Q: The target is the transcriptional regulator MraZ from Anaerococcus, possibly just one domain of it, and the binder is a nanobody.

Target: MFLGEFTHKLDSKNRIMIPSEFRNDLGEEFYITKGPENSLVIYTKDEFERQSLRLDELVNENKKNRAIKRLFFSSTIKTSFDKQGRVLLNKNLRDYAHIESEAMIIGNNLTIEIWDLDLWQEYINEVEVNLSDIMDD

Starting nanobody: QVQLVESGGGLVQVGGSLRLSCVVSGSDFSEAVIGWYRQAPGKRREMVADINSSERIIYAGSVKGRFTISRDNAKKTSYLQMNNVKPEDTGVYYCRLSGRDRYWGQGTQVTVSS

Folding the sequences together gives this model.
């Protein structure tokens, strides 16, 4: 279970600290890929396997399904945190998420998400304004 | 010492066009994310458009298809082309540089009149 919000900066080598609260449950190897709204998603091994199975059920003859699967698997990196709890974000992931400095790292129960701080603030401000409408669906 | 200077604001009629410029000095512009934000009276400053060092662009839904952001790394300048402007586009427009640190300009007023 991943909960909460944490702000961290990329260092000069494009590494970002994973909150210590998340490291035990994340394990030694995990997966990072592109998420919705220009976010990045960190999957545990088990959760990545579940997502992979869901995507494998998509019909390959569908152009949209092929695009989704290709984007997901081609942008995924298998990685680990270093001794200081940092993970390298490659250029493809940073370019997609517009992360150059400050990032917001959030828990989303089974996954962790990494957002550019300003994009997160813009997203959450919009969600909070419309919260009643979102919850009534 | 980083400075951001917006220009090109002013009065524009509904449906008209306006181009804003943001000139950056004292920073490594080519590696930064450049954003344009706006603030209407009594409202929060909101993102309008964002362009990163690889020229990937994000637009707010309210301006997509009407506004175009660009950057010229040689001139250390970002442009915001505003087309088909609406009354709700009225506000102070700020550019923002996001590199290792964040910097804001002082803003330029855009007023859309009917």
């Amino acid at each position: 279970m991943f909960l909460g919000e944490f702000t961290h900066k990329l260092d000069s080598k494009n590494r970002i600290m994973i909150p210590s609260e998340f490291r035990n449950d994340l394990g030694e190897e995990f997966y990072i890929t592109k998420g919705p709204e220009n976010s990045l998603v960190i999957y545990t091994k088990d959760e990545f396997e579940r997502q992979s199975l869901r995507l494998d059920e998509l019909v390959n003859e569908n152009k949209k399904n092929r695009a989704i699967k290709r984007l997901f698997f081609s942008s995924t990196i298998k990685t680990s945190f270093d001794k200081q709890g940092r993970v390298l974000l490659n250029k493809n992931l940073r370019d997609y998420a517009h992360i150059e400095s400050e990032a917001m790292i959030i828990g989303n129960n089974l996954t962790i998400e990494i957002w550019d701080l300003d994009l997160w603030q813009e997203y959450i401000n919009e969600v909070e304004v419309n919260l009643s409408d979102i919850m009534d669906d | 010492q980083v400075q951001l200077v917006e220009s090109g604001g002013g009065l524009v009629q509904v449906g008209g066009s306006l181009r804003l410029s943001c000139v950056v000095s004292g920073s490594d512009f080519s590696e930064a994310v450049i954003g344009w934000y706006r603030q209407a009276p009594g409202k929060r400053r909101e993102m309008v458009a964002d362009i990163n060092s690889s020229e990937r662009i994000i637009y707010a839904g309210s301006v997509k298809g009407r506004f175009t952001i660009s950057r010229d790394n040689a001139k250390k300048t970002s442009y915001l082309q505003m087309n088909n402007v609406k009354p709700e586009d009225t506000g102070v427009y700020y550019c923002r540089l996001s590199g290792r640190d964040r910097y804001w300009g002082q803003g330029t007023q855009v007023t859309v009149s009917s």

How does this design sit on the target?

A: All structures and binding outcomes here are computed, not measured. CDR2 lies against target K91, D95 and H98, while CDR3 arginines form salt bridges with target E102 and D118. In CDR1, V33 rests on target E100, and framework M47 meets target E122. Numbering is sequential along each chain, and residues belong to the nanobody unless marked as the target's.

Q: What happens with S53N and R96S?

A: S53 in CDR2 grazes target E100, and R96 in CDR3 forms a salt bridge with target D118. The pair is predicted to impair binding severely. No reliable pose emerges, so lost charge pairing is only a possible cause. The starting design remains the parent sequence.

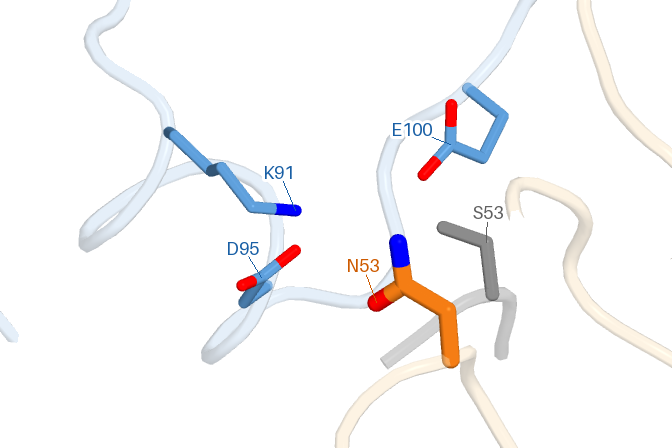
S53N near target K91, D95 and E100, with the old side chain gray, the new one orange and target residues blue. Throughout, dashed lines are the polar contacts of just the one model drawn; the discussion ignores those that don't recur across predictions.

Q: And D50H with S98A?

A: D50 in CDR2 hydrogen-bonds to target H98, while S98 in CDR3 has only marginal contact with target E100 and D118. This variant is predicted to improve binding and becomes the parent sequence. H50 packs against target L119, and A98 against target D118. Nearby, G99 gains a backbone hydrogen bond with target E102 and R100 a salt bridge with target E100, though R102 loses its bridge to target D118. Closer packing and one less acid near an acidic surface may help, but neither substitution can be credited alone.

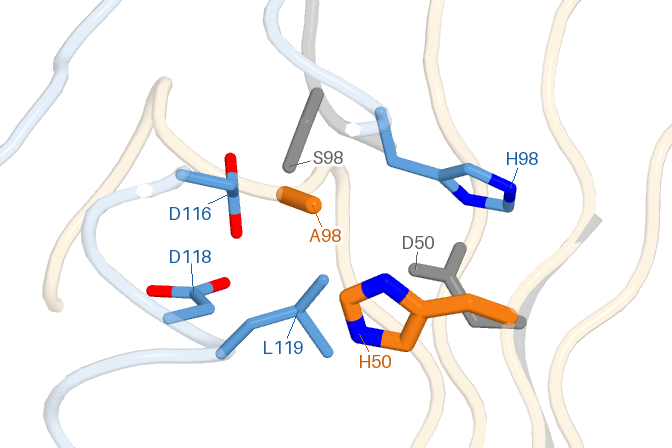
D50H and S98A with target H98, D116, D118 and L119.

Q: What about E31R, I51M and S54D?

A: E31 in CDR1 skims target E100. In CDR2, I51 skims target H98, and S54 hydrogen-bonds to target K91 and D95. Together the substitutions are predicted to be strongly deleterious. R31 and M51 stay peripheral. D54 forms a salt bridge with target K91 but also presses against target D95, so repulsion between the acids may outweigh that gain.

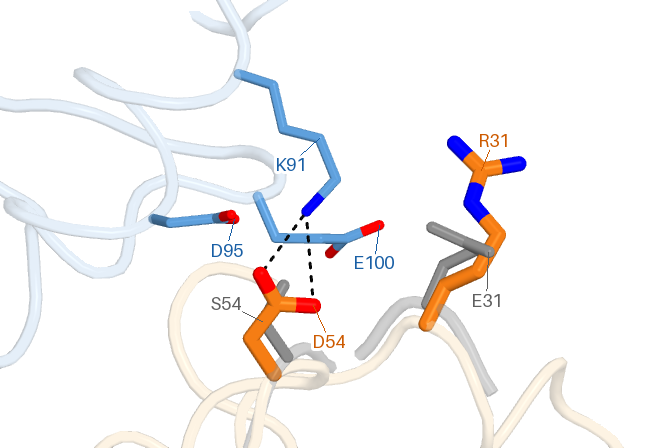
S54D and E31R with target K91, D95 and E100.

Q: How do A32G and R56T fare?

A: A32 in CDR1 just reaches target E100. R56 in CDR2 lies against target D95, near the positive charge of target K34. The variant is predicted to impair binding. G32 has no lasting contact, and T56 makes a backbone hydrogen bond to target H98. Both R96 and A98 lose their packing on target D118, suggesting an unfavorable shift across the interface.

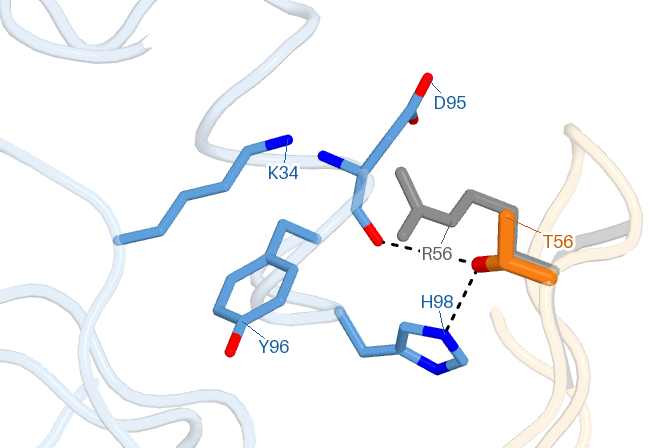
R56T with target K34, D95, Y96 and H98.

Q: What do H50N and I58V do?

A: H50 rests on target L119, and I58 in CDR2 on target N38 and H98. Replacing both is predicted to impair binding greatly. N50 only brushes the surface, and V58 keeps target H98 but loses target N38. The smaller side chains probably fill this patch less well.

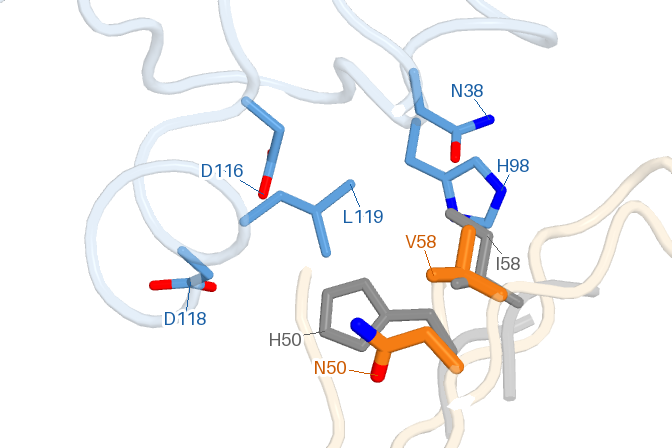
I58V and H50N with target N38, H98, D116, D118 and L119.

Q: And R102T alone?

A: R102 in CDR3 forms a salt bridge with target E102. Threonine here is predicted to be highly deleterious. It makes no stable contact, and G99 loses its backbone hydrogen bonds to target S101 and E102. The long, charged arginine appears to help hold the surrounding loop in place.

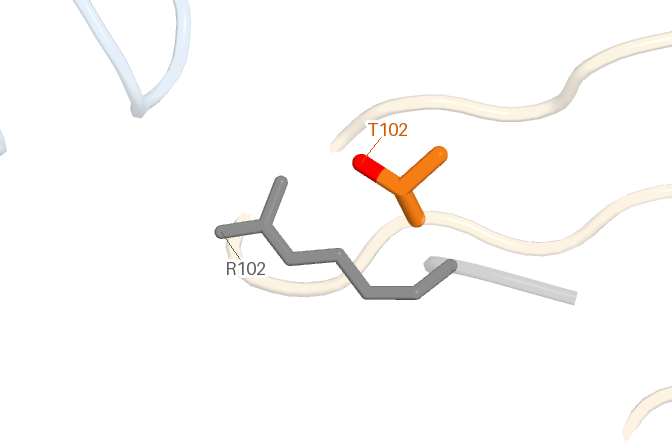
R102T, with the old binder overlaid on the new pose and no target residue close enough to draw.

Q: What about R56Q?

A: R56 still lies on target D95, close to target K34. The substitution is predicted to be beneficial and joins the parent sequence. Glutamine keeps that packing without a positive charge beside the lysine, although framework E46 now approaches the like-charged target E122. Relief of repulsion at position 56 is a plausible but incomplete explanation, since the threonine variant also removes the charge. Its shorter side chain, or the accompanying A32G, may explain the difference.

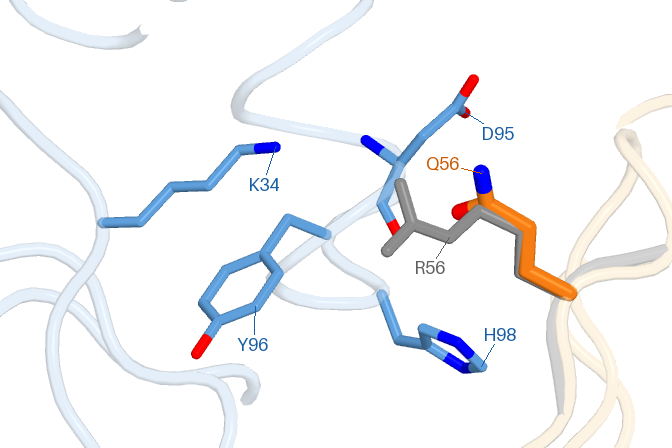
R56Q with target K34, D95, Y96 and H98.

Q: How about S54E, I58L and A98H?

A: S54 hydrogen-bonds to target K91 and D95, I58 lies against target N38 and H98, and A98 against target D118. This variant is predicted to be severely deleterious. Its pose is too uncertain for contacts to explain why. An acid beside target D95, or crowding from the larger residue at nanobody position 98, could contribute.

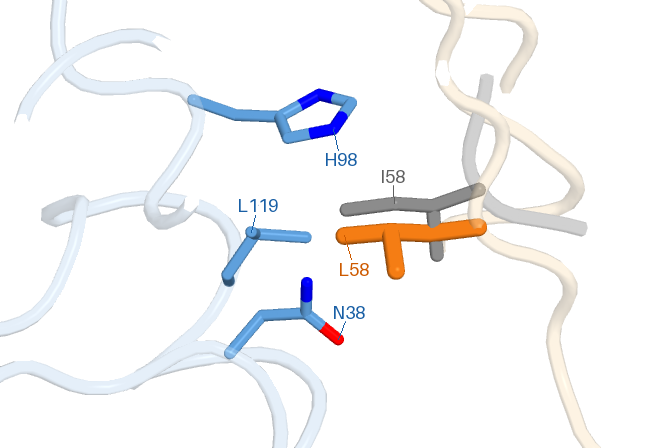
I58L with target N38, H98 and L119.

Q: What happens with V33F, G99N and R100K?

A: V33 now sits against target H98. In CDR3, the G99 backbone hydrogen-bonds to target S101, E102 and D118, and R100 pairs with target E100. The combination is predicted to improve binding, so all three enter the parent sequence.

F33 spreads across target R94, D95, H98, I99 and E100. K100 keeps the salt bridge, packs along target L10, D11 and S12, and hydrogen-bonds to target N14, while its backbone bonds to target E100 and S101. This broader contact probably offsets the costs: K100 nears the positive target R94, N99 hardly engages, S54 loses its bond to target K91, and Q56 stops packing on target D95.

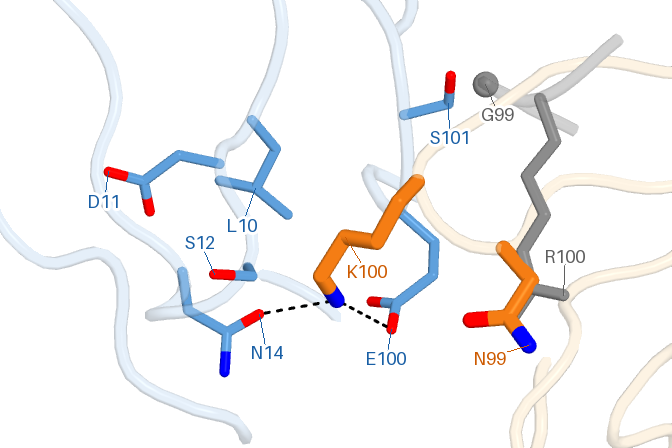
R100K and G99N with target L10, D11, S12, N14, E100 and S101, the old binder overlaid on the new pose.

Q: What does K100S do?

A: K100 reaches the target loop from L10 to N14 and also holds target E100 and S101. Serine is predicted to impair binding sharply. It only grazes target K9, E100 and S101, with the salt bridge and backbone bonds gone. This suggests that position 100 carries a substantial part of the interface.

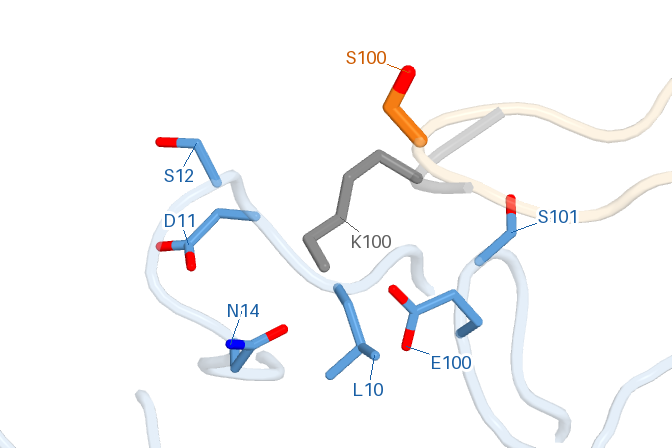
K100S with target L10, D11, S12, N14, E100 and S101.

Q: And K100G?

A: This replaces the same lysine, with its loop contacts and its bonds to target E100 and S101. The substitution is predicted to be deleterious, though less so than serine. G100 loses the side-chain contacts but keeps both backbone hydrogen bonds. Side chain and backbone therefore each seem to contribute.

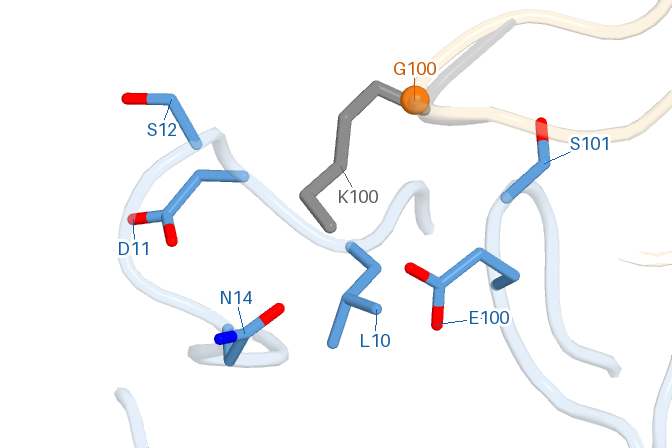
K100G with target L10, D11, S12, N14, E100 and S101.

Q: How do I51V and Q56Y fare?

A: Both positions are now peripheral, with I51 brushing target H98, and Q56 target D95, Y96 and H98. The pair is predicted to impair binding. V51 stays marginal, while Y56 gains packing against target D95. The contacts do not account for the decline.

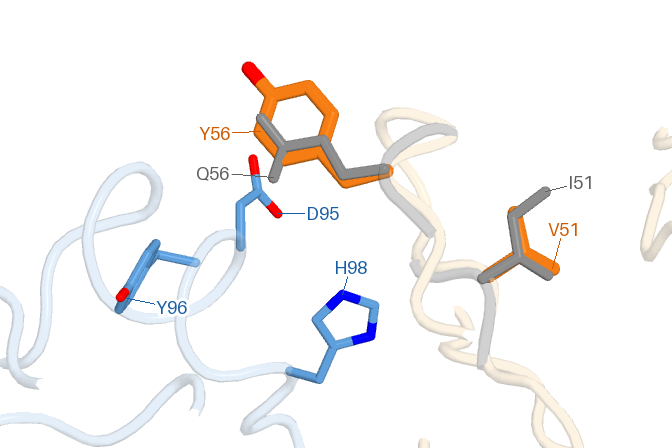
Q56Y and I51V with target D95, Y96 and H98.

Q: What about I51H with R96Y?

A: I51 skims target H98, and R96 now bridges to both target D116 and D118. This variant is predicted to be strongly deleterious. H51 has no lasting contact, Y96 offers just a hydrogen bond to target D118, and F33 loses much of its packing. A neutral tyrosine probably suits the paired acids poorly, though H51 may share the blame.

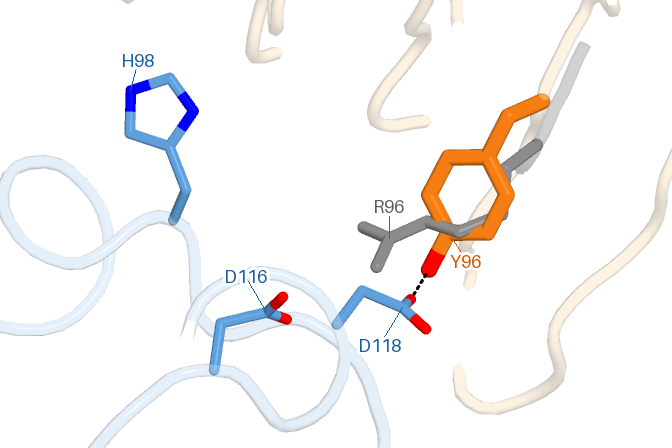
R96Y with target H98, D116 and D118.

Q: And I51L with S54P?

A: I51 lies at the edge of target H98, while S54 hydrogen-bonds to target D95. Changing both is predicted to impair binding greatly. L51 remains peripheral, and P54 touches target D95 without bonding to it. F33 and H50 also lose some packing. Proline lacks a hydrogen-bond donor and may distort CDR2, although its effect is not isolated.

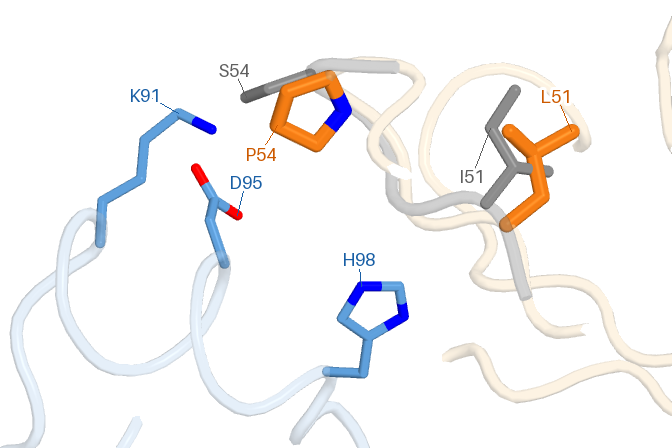
S54P and I51L with target K91, D95 and H98.

Q: What does I57T do?

A: I57 in CDR2 makes only glancing contact with target H98. The substitution is predicted to be roughly neutral and is not carried forward. T57 is just as marginal, so this side chain seems to matter little to the interface.

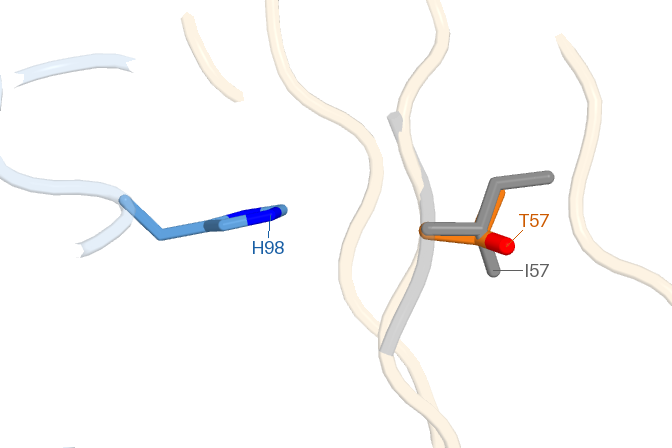
I57T with target H98.

Q: How about F33V and K100L?

A: F33 covers the target patch from R94 to E100, and K100 links target E100 with the loop around target S12. The variant is predicted to be highly deleterious. V33 reaches only target H98 and E100, L100 makes no stable contact, and R96 loses its bridge to target D116. Losing the ring and the charge may both matter, but lysine replacements are costly even alone, so the share due to F33V is unclear.

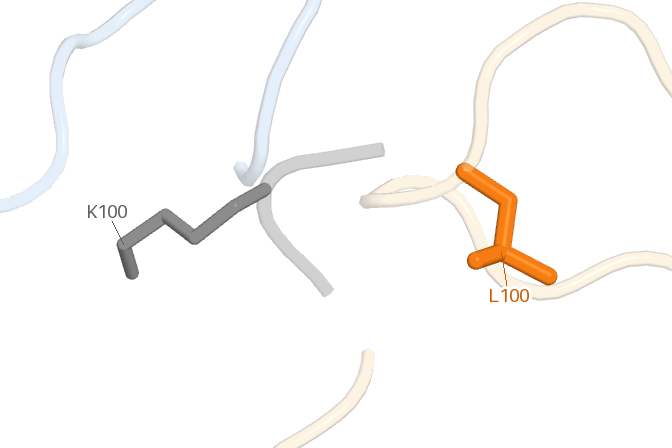
K100L, with the old binder overlaid on the new pose and no target residue close enough to draw.

Q: And N52K with I57V?

A: N52 in CDR2 hydrogen-bonds to the backbone of target D95 and nestles against target D95 and H98, while I57 grazes target H98. Together they are predicted to impair binding severely, and no dependable pose emerges. Since position 57 tolerates threonine, the long lysine in asparagine's snug site is the likelier cause.

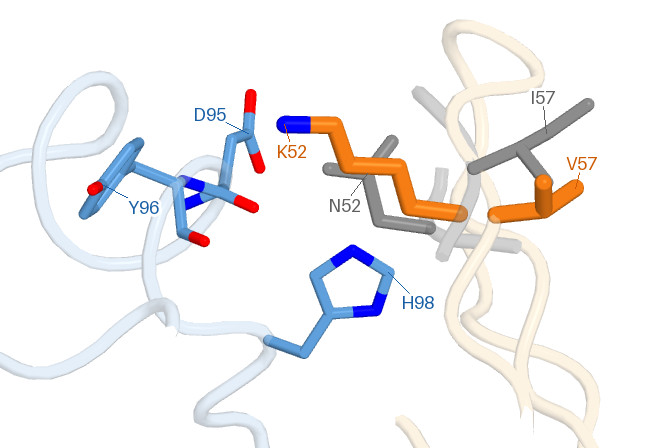
N52K and I57V with target D95, Y96 and H98.

Q: Which design comes out best overall?

A: The one carrying V33F, D50H, R56Q, S98A, G99N and R100K. It is predicted to bind far better than the starting design, with a confidently modelled interface.

Final nanobody: QVQLVESGGGLVQVGGSLRLSCVVSGSDFSEAFIGWYRQAPGKRREMVAHINSSEQIIYAGSVKGRFTISRDNAKKTSYLQMNNVKPEDTGVYYCRLANKDRYWGQGTQVTVSS

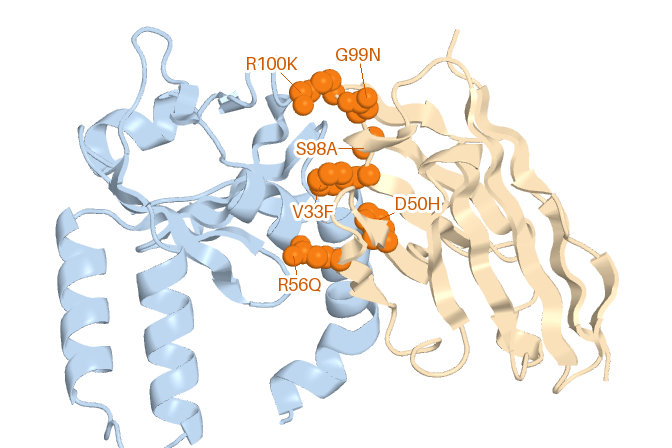
The final complex, with the target pale blue, the binder pale orange and side chains that differ from the start as orange spheres.

Q: So what does this target want from a binder?

A: The predictions favor long, positive CDR3 side chains facing the target's acids: R96 for target D116 and D118, K100 for target E100 and the neighboring loop, and R102 for target E102. Around target H98 and L119, they favor substantial packing from F33, H50 and I58, though the evidence there comes from combined substitutions. Beside target D95, they prefer neutral polar residues, with N52 and S54 supplying hydrogen bonds and Q56 at the rim.

They disfavor removing those CDR3 charges, losing the backbone bonds at position 100, or shrinking the packing residues. An acid or proline at position 54 and a positive charge at 52 or 56 also look best avoided.